# Nanobody design against an Actinoplanes PCC domain-containing protein: a residue-by-residue review

The target is a PCC domain-containing protein from Actinoplanes, possibly one domain of a longer chain. The binder is a nanobody, a single antibody domain that contacts its target mainly through three loops: CDR1, CDR2 and CDR3.

Target sequence: MDIESDGSRIFVRVDRGEDVVATVRLAVERLDLSAAVVTSGVGMVQAAELGSAAGGGKRSFPGLLDLSSLSGSVLRRHGTQVARLQAVLNDARNRTVGGRLIAARCHGVVGVLLAAVDLSMDVSEPPR

Starting nanobody sequence: QVQLVESGGGLVQAGDSLRLSCAASGRTSSVYSMGWFRQALGKEREFVAVIGGRSGSTYYTDSVKGRFTISRDNAKNTVYLQMNSLKPEDTAVYYCARMLIQREPGGPRILNVDYWGQGTQVTVSS

In silico complex, binder last:
Amino acid sequence: MDIESDGSRIFVRVDRGEDVVATVRLAVERLDLSAAVVTSGVGMVQAAELGSAAGGGKRSFPGLLDLSSLSGSVLRRHGTQVARLQAVLNDARNRTVGGRLIAARCHGVVGVLLAAVDLSMDVSEPPR
Amino acid sequence: QVQLVESGGGLVQAGDSLRLSCAASGRTSSVYSMGWFRQALGKEREFVAVIGGRSGSTYYTDSVKGRFTISRDNAKNTVYLQMNSLKPEDTAVYYCARMLIQREPGGPRILNVDYWGQGTQVTVSS
Repeated sequence: MDIESDGSRIFVRVDRGEDVVATVRLAVERLDLSAAVVTSGVGMVQAAELGSAAGGGKRSFPGLLDLSSLSGSVLRRHGTQVARLQAVLNDARNRTVGGRLIAARCHGVVGVLLAAVDLSMDVSEPPR
Repeated sequence: QVQLVESGGGLVQAGDSLRLSCAASGRTSSVYSMGWFRQALGKEREFVAVIGGRSGSTYYTDSVKGRFTISRDNAKNTVYLQMNSLKPEDTAVYYCARMLIQREPGGPRILNVDYWGQGTQVTVSS
């Protein structure tokens, strides 16, 4: 993982073999952020696991997929970091799948764009 | 649109203490790390101390460890630098800064500083 910033934007590079969701969570932790919003994610992944936004089962995709969109949040609730990311992925025939991204292993490189969010009315420990 | 205003600088003698304050106004800075840099005459601005936005973890440059303490009062949006056992080599303009840090085993890596204060002069006479 590598992290860069231009002041208003934070760019996270997910390296080959790293899990996209775990790397985003680790980046937020290393940046010492209480909350962040993911606005973009692109690159090639394999072994993707998607859940339903409304609940239900999860689906596994062992092959190589093109991650074309990633969005969501990383928040801290009751001292626990909670990531909720939605993904759009395409296969080699441009068939599209989407859902809550549970896991995906980076193949080559994945770029993730995020921004820090100021939650002064934090639901777990509001400022006094 | 964040403004950082330092206060508490002045002229003191070696061995004295001073407390610097940095009040932040505008949207809260609780998401970002806050800290202090200093610039002595004829030298480049150097890192002094930082306190993590979420964790409250503190990091110091080696020359001030054990003498300086950084703290934060999130209710007042204020960061403090308590400077004890001051030496003539601590003479500098002290700048408050808001920054994004990356926590690493060897200490923080400063990725970006997005706001600077105006600076406050600290002069330590022997």

Residues are numbered sequentially along each chain shown, not by an antibody scheme. The structures are computed models, and each effect on binding is likewise calculated from the modelled interface, not measured in an experiment.

## The site and the starting interface

The site on the target mixes charged and greasy surface. Glu29, Arg30 and Leu31 lie in a helix, followed by a loop with Asp32, Leu33 and Ser34. Strand residues Asp2, Ile3, Ser5, Ile10, Arg76 and Ala116 sit alongside, and loops contribute Gly7, Ser8, Val117, Asp118 and Ser120.

In the starting model, the binder's CDR1 lies near the target's Val117 and Asp118. CDR2 gathers around the target's Asp32: the backbones of binder Gly53, Arg54 and Ser55 all hydrogen-bond to it. CDR3 supplies Leu100 against Ile10 and Leu31, Gln102 against Ile3, Leu111 against Ser5, and Arg103, which forms a salt bridge with Glu29. This design is the first reference. Each variant below starts from the reference of the moment, which changes only when a variant improves on it.

## 1. CDR1: threonine 28 to histidine, serine 30 to valine

Both replacements are in CDR1, at the edge of the interface. In the reference, Thr28 and Ser30 come close to the target's Asp118 but make little of it. Histidine is bulkier and can be polar or charged; valine is purely greasy.

Predicted binding is reduced, and the reference stays as it was. The model no longer settles on a reliable placement, so no new contacts can be read. One plausible factor is that valine offers nothing polar to an acidic neighbour, but the two replacements are not separated.

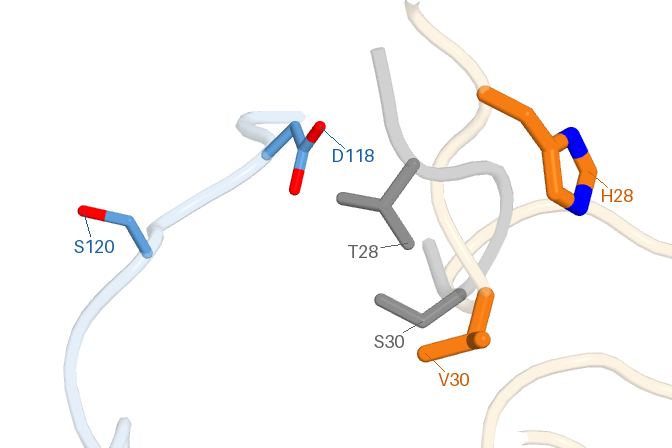
Threonine 28 to histidine and serine 30 to valine, near target residues Asp118 and Ser120, with the old side chain in gray, the new one in orange and the target's residues in blue. Only one of the repeated predictions is pictured each time, with dashes for its possible hydrogen bonds; the text goes by what most predictions agree on, which may be fewer bonds.

## 2. CDR2: arginine 54 to serine, serine 55 to glycine

These neighbours sit at the tip of CDR2. Arg54 forms salt bridges with the target's Glu29 and Asp32 and lies against Asp32, Leu33, Ser34 and Arg76, the last a like charge. Its backbone also hydrogen-bonds to Asp32. Ser55 hydrogen-bonds to Asp32 through both backbone and side chain.

This variant also shows reduced predicted binding, so the reference is retained. The complex is again too uncertain to list contacts. Together the replacements remove a charged side chain and a hydroxyl that both engage Asp32, which may explain the loss, though not which matters more.

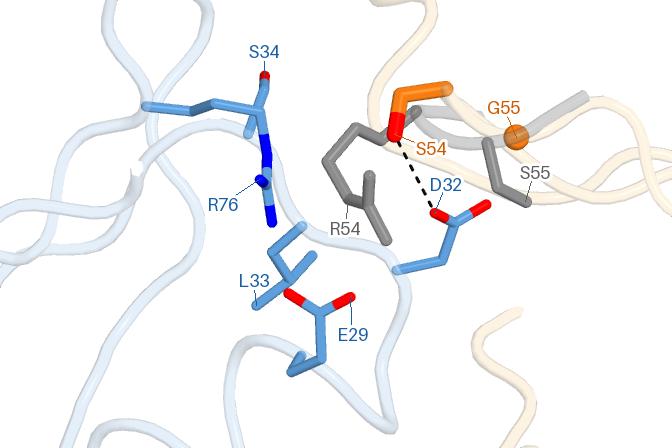
Arginine 54 to serine and serine 55 to glycine, with target residues Glu29, Asp32, Leu33, Ser34 and Arg76.

## 3. CDR2: glycine 53 to serine, serine 57 to phenylalanine

Gly53 has no side chain to offer, but its backbone hydrogen-bonds to the target's Asp32. Ser57, further along CDR2, has no lasting contact with the target.

Here predicted binding is improved, and the variant becomes the reference. Ser53 keeps the backbone hydrogen bond and adds one from its side chain to the backbone of Asp32. Phe57 still has no lasting contact. Elsewhere, binder Glu104 gains a salt bridge with the target's Arg30, while Arg103 loses its bridge to Glu29 and Arg54 its contact with Leu33. The added hydroxyl is the likeliest visible contributor, but phenylalanine 57 arrives with it and may also play a part.

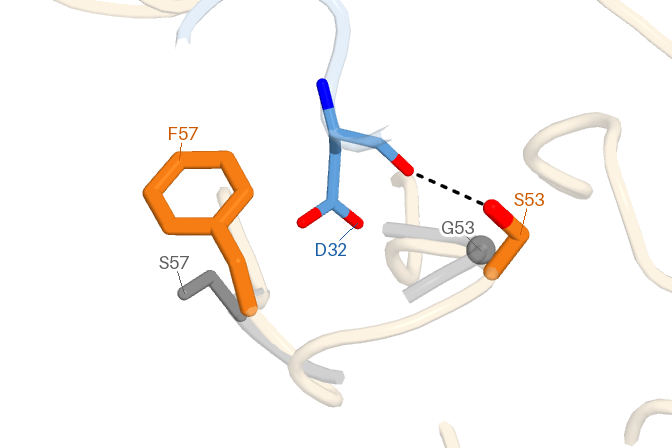
Glycine 53 to serine and serine 57 to phenylalanine, with target residue Asp32.

## 4. CDR3: leucine 100 to phenylalanine

Leu100 reaches from CDR3 onto the target's Ile10 and Leu31. This single replacement exchanges a branched greasy side chain for a larger, aromatic one.

Predicted binding is improved, and phenylalanine 100 is carried forward. The new ring rests against Ser5, Ser8, Ile10 and Ala116, and Arg54 regains its contact with Leu33. These gains come despite the loss of Glu104's salt bridge with Arg30 and of a backbone hydrogen bond from Ser30 to Asp118. The likely reason is that the larger side chain covers more of this mostly uncharged patch.

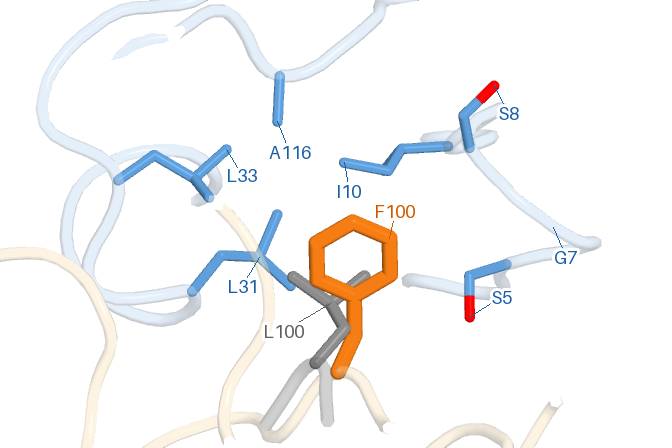
Leucine 100 to phenylalanine, with target residues Ser5, Gly7, Ser8, Ile10, Leu31, Leu33 and Ala116.

## 5. CDR2 and CDR3: arginine 54 to alanine, aspartate 114 to asparagine

Arg54 still holds its salt bridges with Glu29 and Asp32, its backbone bonds to Asp32 and its crowded position near Arg76. Asp114, late in CDR3, only grazes the target's Gly7. One replacement removes a long charged side chain; the other removes a charge while keeping nearly the same size.

The result is unchanged predicted binding, and the reference remains in place. Ala54 loses both salt bridges but keeps the backbone bonds and the contacts with Asp32, Leu33 and Ser34. Asn114 hydrogen-bonds to the backbone of Gly7, as does the side chain of binder Asn112. Losing the salt bridges may be offset by these bonds, or by relief from the like charge of Arg76; the pair cannot say which.

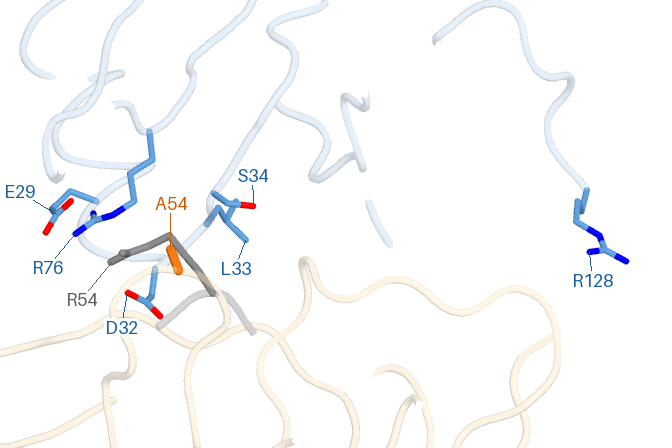
Arginine 54 to alanine, with target residues Glu29, Asp32, Leu33, Ser34, Arg76 and Arg128.

## 6. CDR2 and CDR3: serine 55 to glycine, phenylalanine 100 to isoleucine

Ser55 again offers its two kinds of hydrogen bond to Asp32. Phe100 covers Ser5, Ser8, Ile10 and Ala116. The variant removes the hydroxyl at 55 and replaces the aromatic ring at 100 with a smaller, branched side chain.

Predicted binding is greatly reduced, and neither replacement is kept. No dependable arrangement of the two proteins emerges. Lost polar contact at Asp32 and a poorer fit at the greasy patch could both contribute, but their shares are unknown.

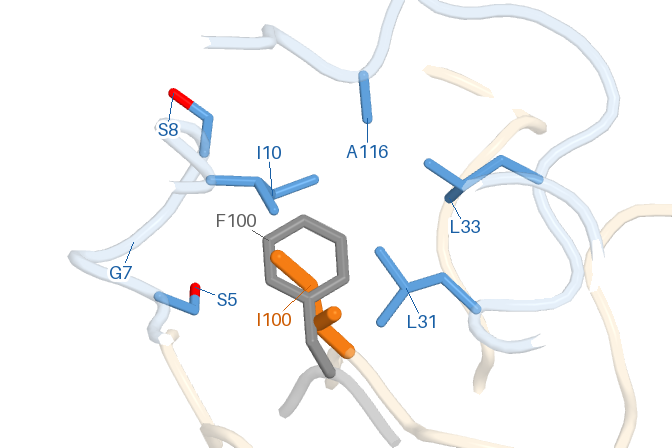
Phenylalanine 100 to isoleucine, with target residues Ser5, Gly7, Ser8, Ile10, Leu31, Leu33 and Ala116.

## 7. CDR1 and CDR3: tyrosine 32 to phenylalanine, leucine 111 to methionine

Tyr32 lies at the fringe of the target's Gly7 and Ser8, and Leu111 rests on Ile3. The first replacement removes only a hydroxyl; the second substitutes a longer, more flexible greasy side chain.

Despite how mild these changes look, predicted binding is greatly reduced, and the reference is untouched. Phe32 now sits more firmly on Gly7 and Ser8, and Met111 touches Ile3, Glu4 and Leu31. Yet Gln102 leaves Ile3, and Arg109 loses its hydrogen bond to that residue's backbone. Those losses may matter, but the contacts alone do not account for so large a drop.

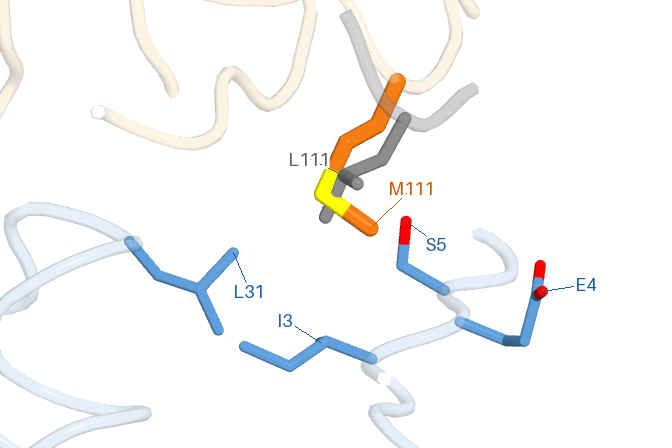
Leucine 111 to methionine, with target residues Ile3, Glu4, Ser5 and Leu31.

## 8. CDR2 and CDR3: arginine 54 to alanine, proline 108 to valine

Alanine at 54 returns, with a different partner. Arg54 has the same salt bridges and the same like-charged neighbour as before. Pro108, in CDR3, has no lasting contact with the target; valine there gives the backbone more freedom than proline.

Predicted binding is improved, making this the new reference. Ala54 again keeps its backbone bonds to Asp32 and its contacts with Asp32, Leu33 and Ser34. Val108 still does not touch the target in any lasting way. Any benefit from it would therefore have to be indirect, perhaps through loop shape, and the contacts do not show one.

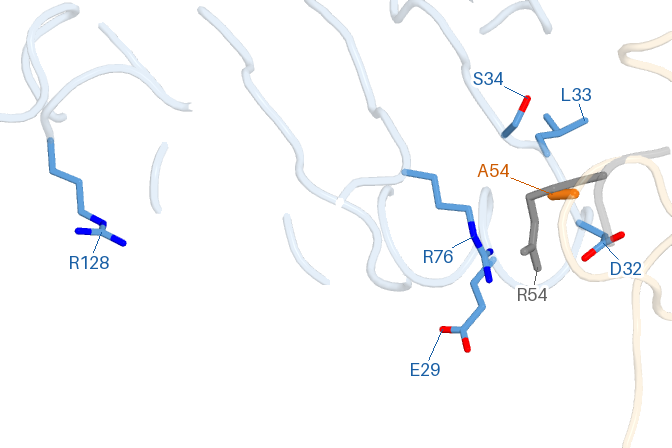
Arginine 54 to alanine, with target residues Glu29, Asp32, Leu33, Ser34, Arg76 and Arg128.

## 9. CDR3: phenylalanine 100 to valine, aspartate 114 to asparagine

In the present reference, Phe100 touches Ser8, Ile10, Leu33 and Ala116, while Asp114 barely reaches Gly7. Valine is much smaller than phenylalanine but still greasy; asparagine removes the charge at 114.

Predicted binding is unchanged, and the reference is kept. Val100 contacts only Ser5 and Ile10, while Tyr32 moves onto Ala116. Asn114 hydrogen-bonds to the backbone of Gly7, and Asn112 loses its bond to Ser5. The new contacts may compensate for the smaller side chain, though the pairing leaves this open.

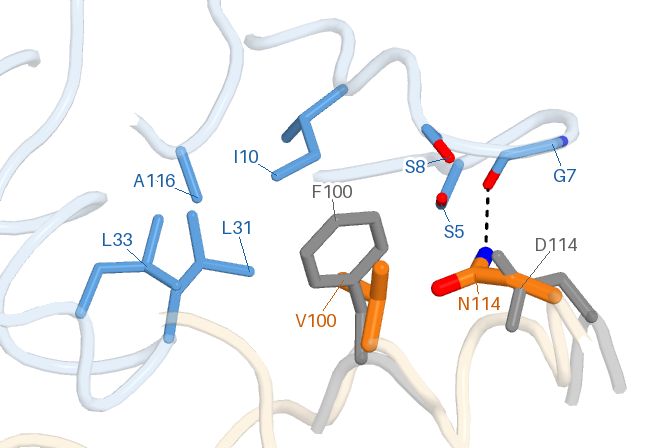
Phenylalanine 100 to valine and aspartate 114 to asparagine, with target residues Ser5, Gly7, Ser8, Ile10, Leu31, Leu33 and Ala116.

## 10. CDR3: phenylalanine 100 to serine, asparagine 112 to threonine

Phe100 keeps its greasy contacts in the reference. Asn112 lies against Ser5, hydrogen-bonds to it, and makes a second bond from its side chain to the backbone of Gly7. Serine is small and polar; threonine has a hydroxyl in place of asparagine's amide.

This variant has greatly reduced predicted binding and is not carried forward. Its placement is too unsure to interpret contact by contact. A small polar side chain is a poor substitute for a ring among Ile10, Leu33 and Ala116, but the change at 112 could be just as costly.

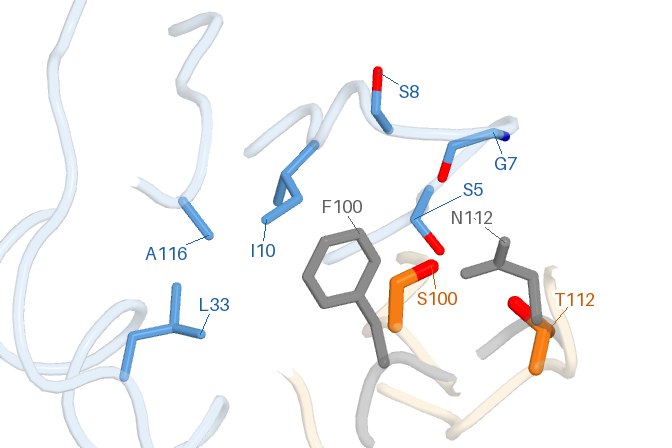
Phenylalanine 100 to serine and asparagine 112 to threonine, with the variant laid onto the earlier design's pose and target residues Ser5, Gly7, Ser8, Ile10, Leu33 and Ala116.

## 11. CDR2 and CDR3: alanine 54 to arginine, arginine 103 to tyrosine

The first replacement restores the original arginine at 54, where alanine now relies on backbone bonds and modest packing. The second changes Arg103, which bonds to Arg30 through its backbone, lies against Arg30 and Asp32, and forms a salt bridge with Asp32.

Predicted binding is greatly reduced, leaving the reference in place. Arg54 forms a salt bridge with Asp32 but again sits near Arg76, and one of its backbone bonds to Asp32 is gone. Tyr103 keeps the packing and replaces the salt bridge with a hydrogen bond to Asp32. New contacts appear too: Gln102 with Arg30, and Arg109 with Asp2. Crowding two positive charges may hurt, but the variant does not isolate that from the loss of Arg103.

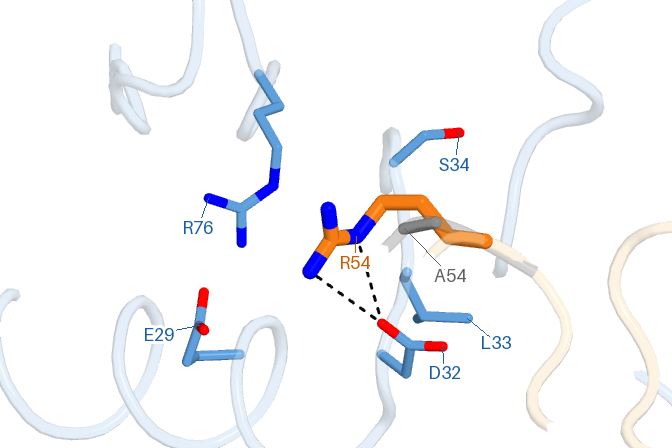
Alanine 54 to arginine, with target residues Glu29, Asp32, Leu33, Ser34 and Arg76.

## 12. CDR3: isoleucine 101 to valine

Ile101 only brushes the target's Arg30 and Leu31. Valine is the same kind of side chain, slightly shorter.

Predicted binding is unchanged, so the reference stands. Val101 brushes the same two residues. Phe57 now touches Asp32, while Arg103 gives up its packing there. A small trim at a lightly used position plausibly costs little.

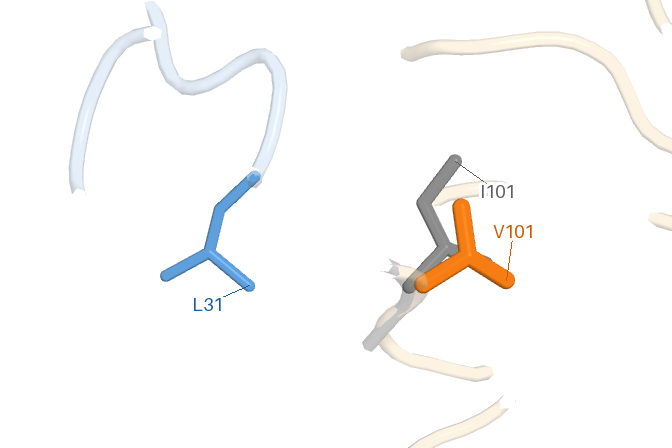
Isoleucine 101 to valine, with target residue Leu31.

## 13. CDR3: phenylalanine 100 to leucine

This replacement tests position 100 alone, returning it to the original leucine in the current setting. Phe100 is in contact with Ser8, Ile10, Leu33 and Ala116.

Predicted binding is reduced, and phenylalanine stays. Leu100 contacts only Ile10 and Leu31. Arg103 regains a salt bridge with Glu29, but Ala54 loses a backbone bond to Asp32. The smaller side chain probably covers the patch less well, in agreement with the opposite exchange seen earlier.

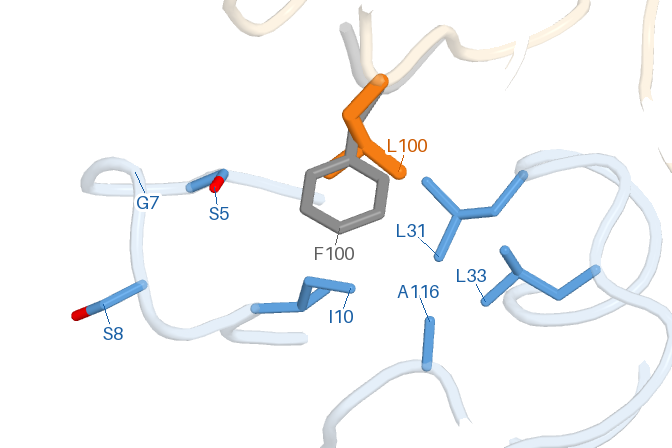
Phenylalanine 100 to leucine, with target residues Ser5, Gly7, Ser8, Ile10, Leu31, Leu33 and Ala116.

## 14. CDR3: asparagine 112 to glycine

Asn112 is now changed by itself. Its side chain hydrogen-bonds to Ser5 and to the backbone of Gly7, and it lies against Ser5. Glycine removes all of that side chain.

Predicted binding is greatly reduced, and asparagine is retained. The model gives no trustworthy arrangement to inspect. Loss of the amide's hydrogen bonds is a likely cause, with added loop flexibility another possibility.

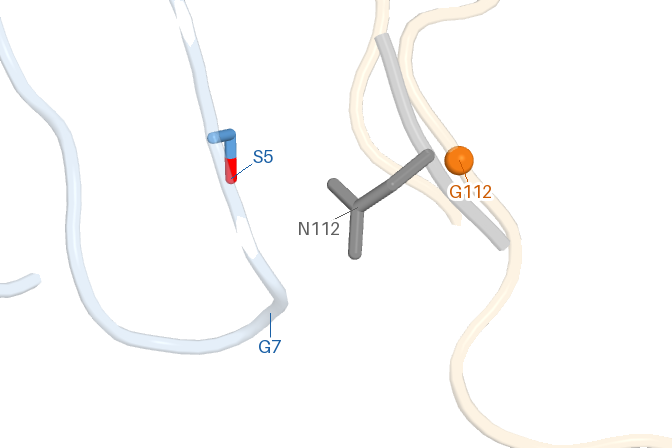
Asparagine 112 to glycine, with target residues Ser5 and Gly7.

## 15. CDR1 and CDR3: serine 30 to arginine, isoleucine 101 to methionine

Ser30 sits beside the target's Asp118 with little contact, and Ile101 skims Arg30 and Leu31. The replacements bring a long positive side chain to CDR1 and a flexible greasy one to CDR3.

Predicted binding is improved, and both replacements enter the reference. Arg30 of the binder packs against Asp118, forms a salt bridge with it and hydrogen-bonds to Ser120. Met101 makes only light contact with the target's Arg30, Leu31 and Asp32. Gln102 gains packing on the target's Arg30, while Arg103 loses its contacts with Asp32. Opposite charges at binder residue 30 and Asp118 offer the clearest explanation, though methionine's share is not isolated.

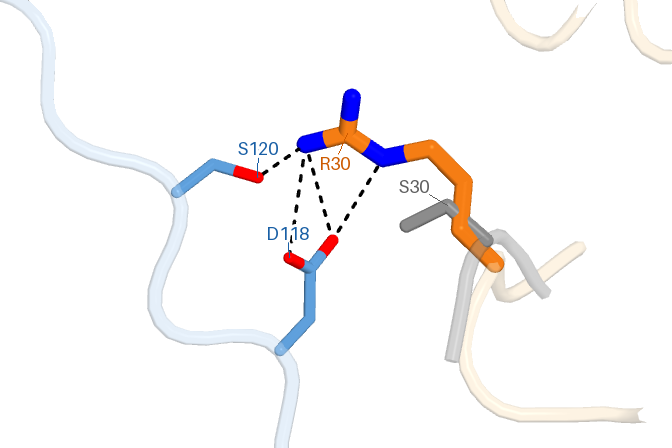
Serine 30 to arginine, with target residues Asp118 and Ser120.

## 16. CDR1 and CDR2: arginine 30 to tyrosine, glycine 52 to asparagine

The binder's Arg30 now holds Asp118 and Ser120. Gly52, in CDR2, lies just beside Asp32. Tyrosine is large and polar but uncharged; asparagine adds a side chain where there was none.

Predicted binding is greatly reduced, and the reference does not change. Tyr30 keeps only a backbone hydrogen bond to Asp118. Asn52 packs on Asp32 and Arg103 recovers its salt bridge there, but Ser53 loses both its bonds to Asp32 and Ala54 loses one. The missing charge at 30 and the disturbed CDR2 bonds may both contribute.

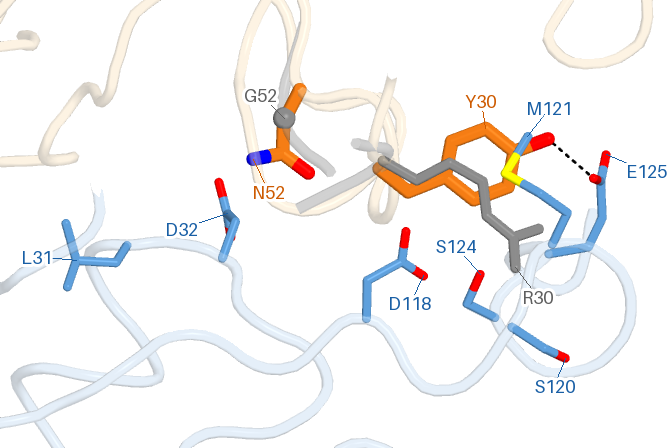
Arginine 30 to tyrosine and glycine 52 to asparagine, with target residues Leu31, Asp32, Asp118, Ser120, Met121, Ser124 and Glu125.

## The final design

The best design overall is the variant that brought in arginine 30 and methionine 101. It also carries serine 53, alanine 54, phenylalanine 57, phenylalanine 100 and valine 108. Its predicted binding is far better than that of the starting nanobody, and its modelled interface is confident.

Final nanobody sequence: QVQLVESGGGLVQAGDSLRLSCAASGRTSRVYSMGWFRQALGKEREFVAVIGSASGFTYYTDSVKGRFTISRDNAKNTVYLQMNSLKPEDTAVYYCARMFMQREPGGVRILNVDYWGQGTQVTVSS

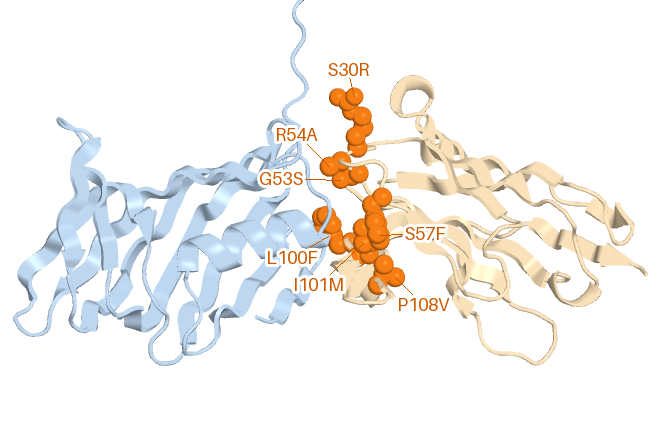
The whole final complex, with the target in pale blue, the binder in pale orange, and the side chains that differ from the start shown as orange spheres.

## What this target wants from a binder

The predictions favor a CDR2 that wraps closely around the target's Asp32. Serines at 53 and 55 suit this role, adding side-chain hydrogen bonds to those of the backbone. Glycine at 55 appears only in weaker pairs, so it is best avoided, though its own cost is unproven. At 54, a compact alanine can serve: it keeps the backbone bonds without placing a positive charge near Arg76. Its benefit still depends on an unseparated partner, and serine there fared poorly alongside glycine 55.

In CDR3, position 100 needs a greasy side chain for the patch around Ile10 and Ala116. Phenylalanine is favored over leucine in both direct comparisons. Valine held level only alongside asparagine 114, while isoleucine and serine appeared in much weaker pairs. Asparagine 112 deserves protection, since glycine alone is very costly there. Position 101 is more forgiving, at least toward valine.

At the CDR1 edge, a positive side chain at 30 suits Asp118. Valine and tyrosine both appeared there in weaker pairs, consistent with a need for charge but not proof of it. Caution is also sensible at Tyr32, Gly52, Arg103 and Leu111: changes there accompanied large predicted losses, always in pairs. The broad lesson is to match charge at Asp118, keep the hydrogen bonds around Asp32 intact, fill the greasy patch, and judge each new contact by what the rest of the interface gives up for it.